Shaping a minibinder against an archaeal DUF371 protein

A phenylalanine on a loop is the most distinctive residue of this site, a surface otherwise rich in acidic and polar side chains. The target is a DUF371 domain-containing protein from Archaea, and the binder is a helical minibinder of 90 residues.

Target sequence: MAFEFTIYAKGHENISANHKSTLEITKENHVTCTGDCIVGISADKSMLDFSESFKENLRNSDKITVEIEVEGLKEVITGRGNSKLTLDHKTDIVIRTSDFSCSRTLMVNSNKASKDINREIVEKLKKGADLKFKIIVE

Starting binder: HRFARRVRRKTRRLVRALRRKGLSREEERLLREAERLVRELERRFGRELDSHMEELVDDIYQSFQRRGGKELLAVVKDFRTDAAQLLAQQ

Predicted starting complex, target first:
């Protein structure tokens, strides 16, 4: 049985999506040009909004899929959970290609980071386009 | 050996950058606790955890930079929390 959780965020002119090992969305409403991992700001939800059952499914999953959709363009990212995920950060959500787990980490061993996102999506985000961030746990 | 020196250098750079912003009393308290936790991690688990410790410090520094000096409390709270969490995972 698959579980889903959807978060809506916004682009920003300073988004570069150029980090080699992470990808991030945040509830905060600001980002500087050095925010290489950020693909969305002003997110409407955080990991505090996950039910306990959703968190447990994330921790136990060998395959977590994140779909990023911007103006009809979609990027698909996969990774996995681990038992160390706290999933309780109140503003930030981070995808990591490494296996490092911290308070902001959603999933680890991701096949993509922000630098891997379709540049057409990034250009739309730089113009302020809305971003749909859908988390799918199988 | 080499990874430990790099982590220490990055930690000092992060701490100096944060203090340069003029921390509140609470922010300074949290930063000192984070520093203590990082030193404990190095002492007890140094080589074993070098890559995770480096990623932690890089993560916090990137967070500091992307916020342009805003939200310092959030940055130092995350630093302290992440250091404590990494220690607890051992």
């Amino acid at each position: 049985m698959a579980f889903e959780f959807t978060i809506y965020a916004k682009g920003h002119e300073n988004i570069s999506a150029n980090h080699k090992s992470t990808l991030e969305i945040t509830k905060e409403n600001h980002v500087t040009c050095t925010g290489d991992c950020i693909v969305g700001i002003s997110a409407d939800k955080s990991m505090l909004d996950f039910s306990e059952s959703f968190k447990e499914n994330l921790r136990n999953s060998d395959k977590i899929t994140v779909e990023i959709e911007v103006e009809g363009l979609k990027e698909v990212i996969t990774g996995r959970g681990n038992s160390k995920l706290t999933l309780d950060h109140k503003t930030d959500i981070v995808i990591r290609t490494s296996d490092f787990s911290c308070s902001r980490t959603l999933m680890v061993n991701s096949n993509k980071a922000s630098k891997d996102i379709n540049r057409e999506i990034v250009e739309k985000l730089k113009k302020g386009a809305d971003l749909k961030f859908k988390i799918i746990v199988e | 050996h080499r990874f430990a020196r790099r982590v220490r250098r990055k930690t000092r750079r992060l701490v100096r950058a944060l203090r340069r912003k003029g921390l509140s009393r609470e922010e300074e308290r949290l930063l000192r606790e984070a520093e203590r936790l990082v030193r404990e991690l190095e002492r007890r688990f140094g080589r074993e955890l070098d890559s995770h410790m480096e990623e932690l410090v890089d993560d916090i520094y990137q967070s500091f930079q992307r916020r342009g000096g805003k939200e310092l409390l959030a940055v130092v709270k995350d630093f302290r929390t992440d250091a404590a969490q990494l220690l607890a995972q051992q």

All structures here are computed, and every change in binding is a prediction rather than a measurement.

At the start, the binder's second helix sets H52, E55 and L56 against target F100. Further along, binder D59 pairs with target R96 and R104, while binder R66 and R67 meet an acidic area around target E28 and D92. The third helix reaches target K84, H89, C102 and S103. Each design makes one swap in the template, meaning the best binder so far, and is compared with it.

Design 1. E71->N changes a binder loop residue whose negative charge lies close to that of target E28. The prediction is that binding stays flat, so the template stands. N71 only grazes E28, and the removal of the like charge suggests that this repulsion costs little.

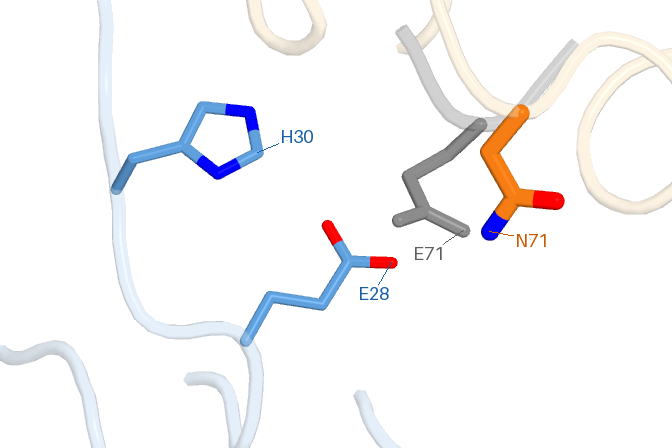
Binder swap E71->N with target E28 and H30, showing the old side chain in gray, the new one in orange and target residues in blue. Each close-up shows one of several predicted models, with close polar atoms joined by dashes; the text counts only contacts that most of the models share.

Design 2. K77->R alters a lysine in the binder's third helix that has no lasting contact with the target. With this swap, the complex is expected to hold as before, and K77 stays. R77 comes near target K90, another positive charge, and finds no favorable partner.

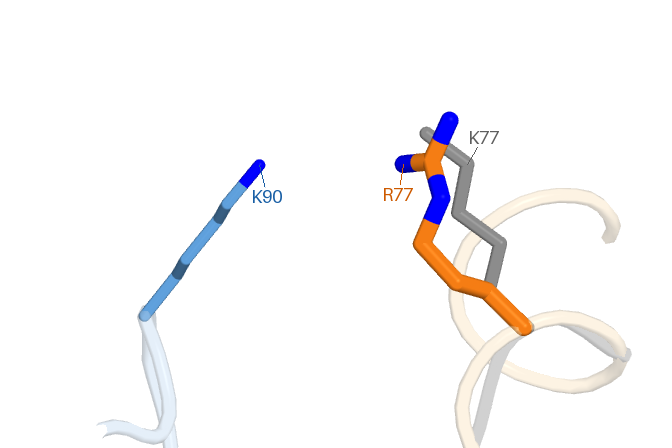
Binder swap K77->R beside target K90.

Design 3. E71->I puts a hydrophobic side chain in place of the binder glutamate near target E28. When it enters the template, predicted binding is essentially unchanged, and the swap is dropped. I71 rests against target H30, and binder Q85 gains packing with target S103, but these additions seem to count for little.

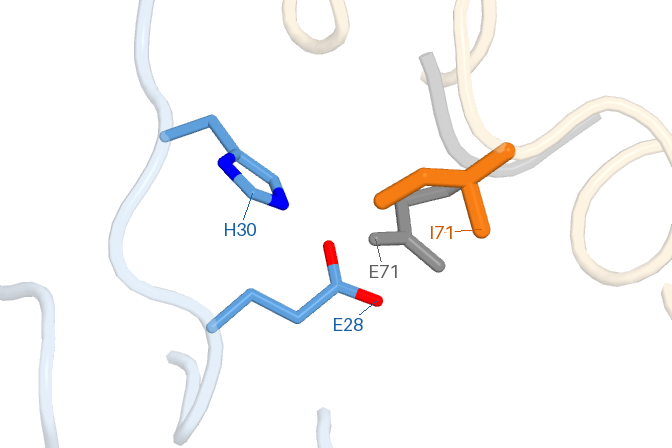
Binder swap E71->I with target E28 and H30.

Design 4. D78->E lengthens a residue in the binder's third helix that packs against target H89, hydrogen-bonds to it and sits near the like charge of target D92. The computed call is level binding, so D78 remains. E78 has no stable contact, binder Q65 and R66 each lose a backbone hydrogen bond to target T32, and binder D82 stops packing against target C102. Binder Q62 gains a hydrogen bond to the backbone of target T34, though the contacts do not really explain why the losses are tolerated.

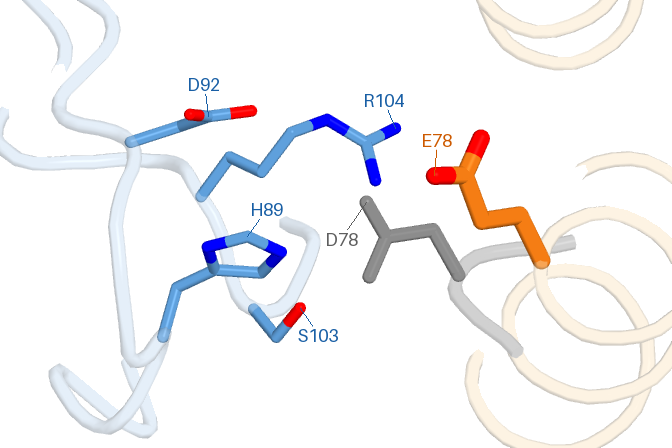
Binder swap D78->E among target H89, D92, S103 and R104.

Design 5. Q85->L replaces a glutamine in the binder's third helix that lies against target C102 and hydrogen-bonds to the backbone of target S103. Owing to this swap, the modelled complex strengthens, and this design becomes the template. L85 gives up the hydrogen bond and packs against target T86 and S103. A likely reason is that an exposed hydrogen bond competes with water, whereas leucine can cover nonpolar surface such as threonine's methyl group.

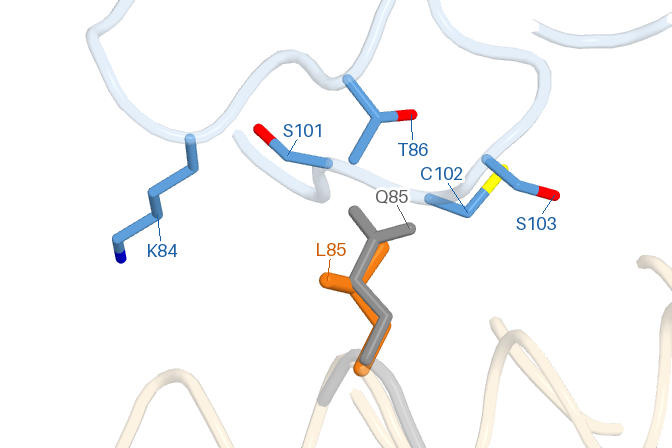
Binder swap Q85->L with target K84, T86, S101, C102 and S103.

Design 6. K70->R changes a binder loop lysine that makes no persistent target contact. Introduced into the template, it leaves predicted binding about the same and is not kept. R70 leans on target H30, a contact that apparently adds little.

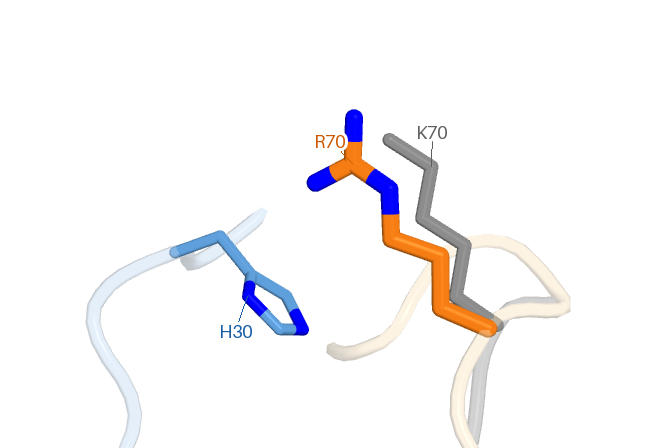
Binder swap K70->R beside target H30.

Design 7. R66->K changes a heavily engaged residue of the binder's second helix. R66 forms salt bridges with target E24, E28 and D92, hydrogen-bonds through its backbone to target T32, touches target I38 and lies near the positive target R104. The call is no change in predicted binding, and R66 stays. K66 keeps all of this except the bridge to E28, which therefore looks dispensable.

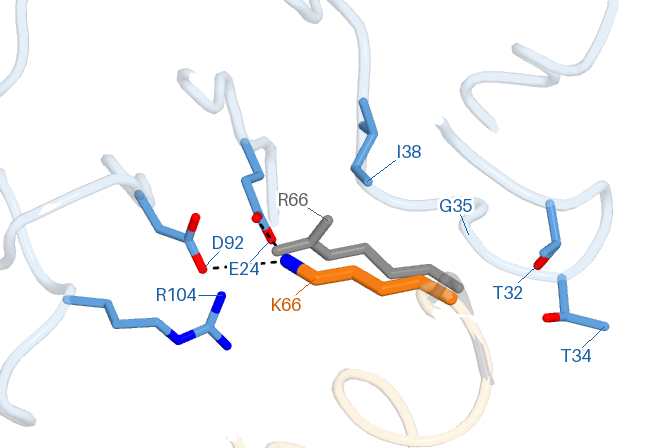
Binder swap R66->K among target E24, T32, I38, D92 and R104.

Design 8. R66->F puts an aromatic ring where the binder arginine bridges target E24, E28 and D92. With the ring in place, the complex is predicted to hold as before, and the template stands. F66 loses every salt bridge but keeps the main-chain hydrogen bond with target T32 and the packing against target I38. Either the bridges bring little net benefit or the ring makes up for them.

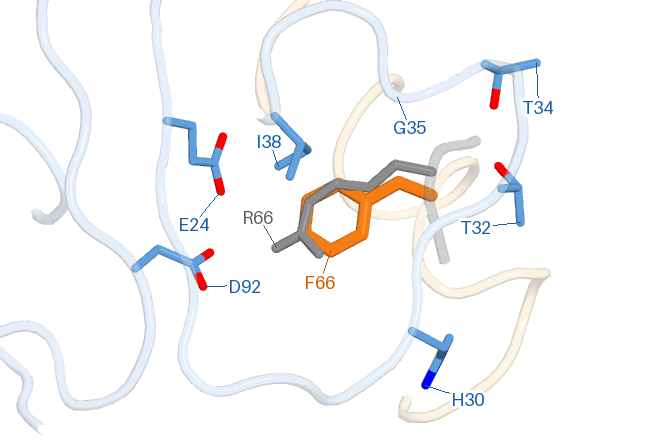
Binder swap R66->F among target E24, H30, T32, I38 and D92.

Design 9. E71->I returns on the L85 template, where binder E71 lies near target E28 and also touches target H30. When the swap is made, computed binding is essentially unchanged, so E71 remains. I71 keeps the H30 contact without the like charge, while binder Q62 loses its packing against target C37. Neither template appears sensitive to this charge.

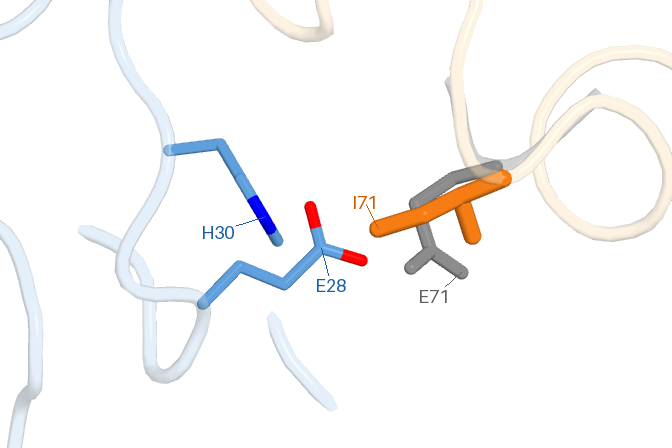
Binder swap E71->I next to target E28 and H30.

Design 10. R66->W brings the largest aromatic side chain to the binder position that pairs with target E24, E28 and D92 and touches target T32 and I38. The prediction is that binding goes up, and W66 joins L85 in the template. The indole packs against target T26, E28, V31, G35 and I38, while the backbone keeps its main-chain bond with T32 and gains a hydrogen bond to target T34. Nearby, binder K70 now touches target H30, and binder E71 packs against E28 and hydrogen-bonds to H30. Since lysine and phenylalanine only match arginine, the gain probably comes from the breadth of surface that tryptophan covers.

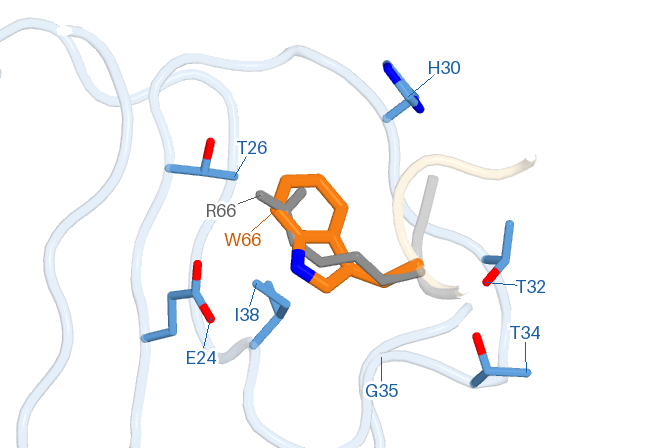
Binder swap R66->W among target E24, T26, H30, T32, T34, G35 and I38.

Design 11. Q65->G removes the side chain from a residue in the binder's second helix whose backbone hydrogen-bonds to target T32 and T34. After the swap, the modelled complex is about as strong as before, and Q65 is retained. G65 makes the same bonds, which fits a position that works through its main chain.

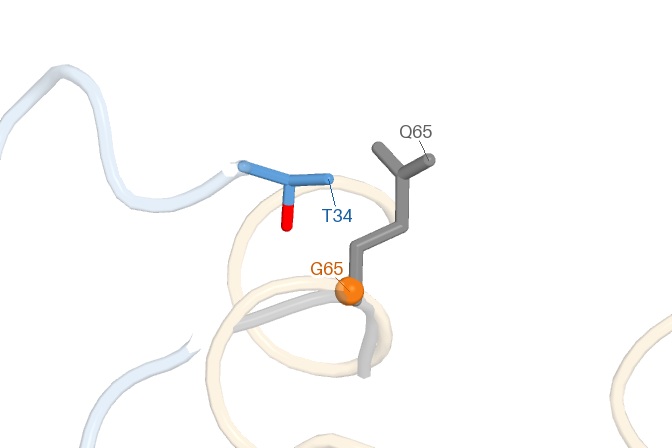
Binder swap Q65->G beside target T34.

Design 12. K70->R is repeated now that the binder lysine rests on target H30. Placed in this template, it leaves expected binding much the same and is set aside. R70 also rests on H30, seemingly offering nothing beyond what lysine does.

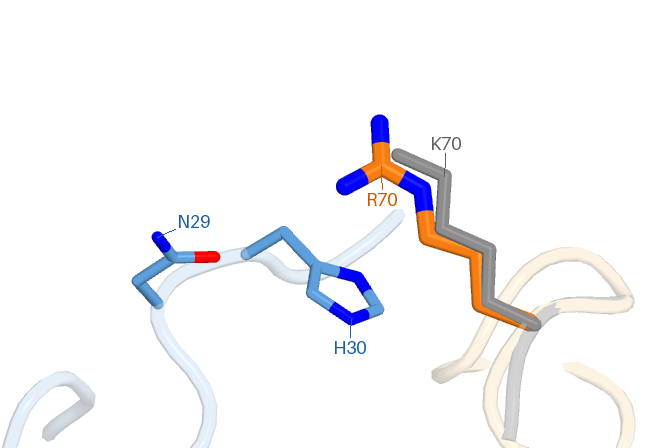
Binder swap K70->R with target N29 and H30.

Design 13. W66->M substitutes a flexible hydrophobic chain for the binder indole that covers target T26, E28, V31, G35 and I38. Here the computed call is that binding goes down, so W66 stays. M66 keeps the main-chain bond with target T32 but packs only against G35 and I38, and the bond to target T34 disappears. Binder Q62, R67 and K70 also lose their packing against target C37, E28 and H30, respectively. Hydrophobicity alone seems insufficient, and the broad, rigid ring may help to seat its neighbors too.

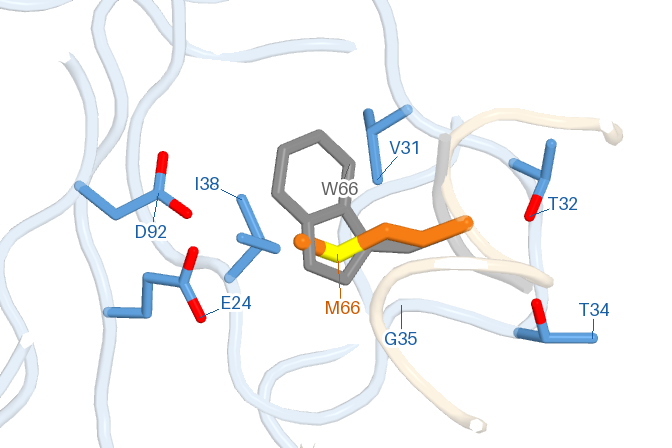
Binder swap W66->M among target V31, T32, T34, G35 and I38.

Design 14. H52->Y changes a residue in the binder's second helix that hydrogen-bonds to target D99 and lies against target F100. With tyrosine there, the complex is predicted to hold as before, and H52 remains. Y52 keeps both interactions and adds packing against D99, so either polar aromatic ring appears to serve.

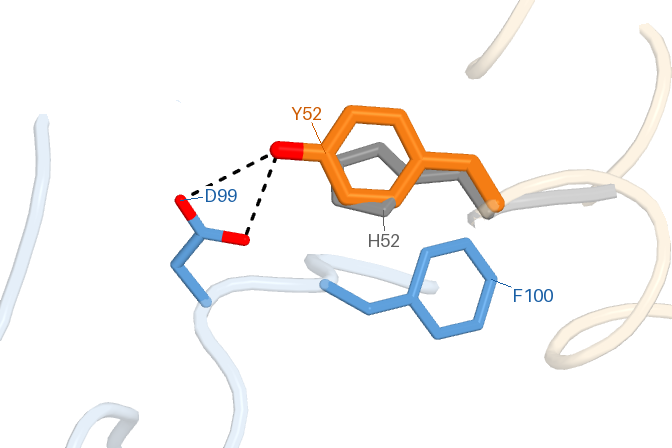
Binder swap H52->Y with target D99 and F100.

Design 15. K70->L removes the charge from the binder loop residue touching target H30. When it enters the template, modelled binding hardly moves, and the swap is not carried forward. L70 touches H30 just as lysine and arginine do, suggesting that this contact does not depend on charge.

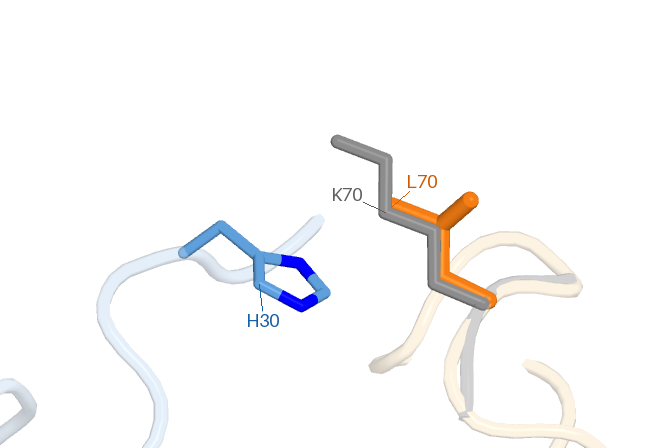
Binder swap K70->L beside target H30.

Design 16. D59->S replaces the aspartate in the binder's second helix that forms salt bridges with target R96 and R104. The prediction is flat binding, and D59 stays. S59 hydrogen-bonds to both arginines, and its backbone also bonds to R104. These neutral bonds may stand in for the ion pairs, even though binder Q89 loses a hydrogen bond to the backbone of target S101.

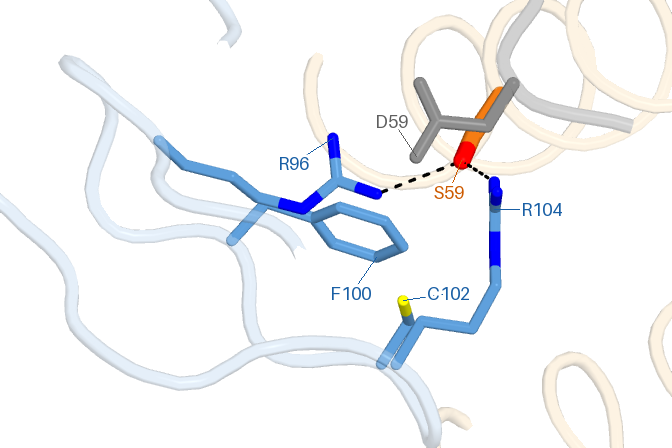
Binder swap D59->S among target R96, F100, C102 and R104.

Design 17. E71->K reverses the charge of the binder glutamate that packs against target E28 and hydrogen-bonds to target H30. After the reversal, the computed complex is about as strong as before, so E71 is kept. K71 forms a salt bridge with E28, but its bond to H30 is gone, as is the packing of binder K70 on H30. The changes may cancel, although the similar results with asparagine and isoleucine suggest a position that matters little.

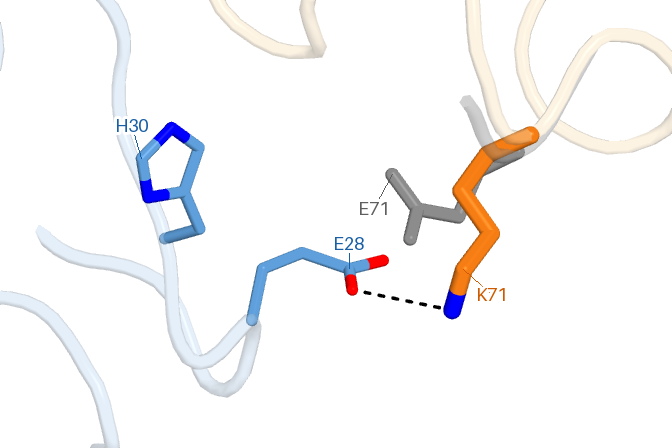
Binder swap E71->K with target E28 and H30.

The best design overall carries Q85->L/R66->W. It is predicted to bind better than the starting binder, and its interface is modelled with confidence.

Final binder: HRFARRVRRKTRRLVRALRRKGLSREEERLLREAERLVRELERRFGRELDSHMEELVDDIYQSFQWRGGKELLAVVKDFRTDAALLLAQQ

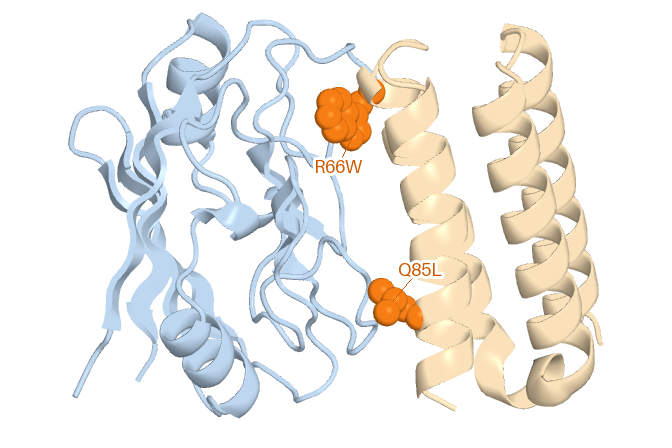
The whole final complex, with the target in pale blue, the binder in pale orange and the changed binder side chains, W66 and L85, as orange spheres.

For this target, the predictions favor well-placed packing at binder positions 66 and 85. Position 66 does best with tryptophan, spread across target T26, E28, V31, G35 and I38, with its backbone bonded to target T32 and T34. Position 85 prefers leucine, lying against target T86 and S103, to glutamine, though no other side chain is tried there.

Around these, the modelled interface accepts histidine or tyrosine at binder position 52, facing target D99 and F100, and aspartate or serine at binder position 59, facing target R96 and R104. Binder position 65 contributes through its backbone. Binder E55, L56, Q62, R67, D82 and Q89 also make contacts, but their preferences are untested.

The predictions give no reward for the swaps at binder positions 70, 71, 77 and 78, even when a like charge is removed or a salt bridge appears. What they argue against is trading the broad ring at binder position 66 for a slimmer, flexible chain such as methionine.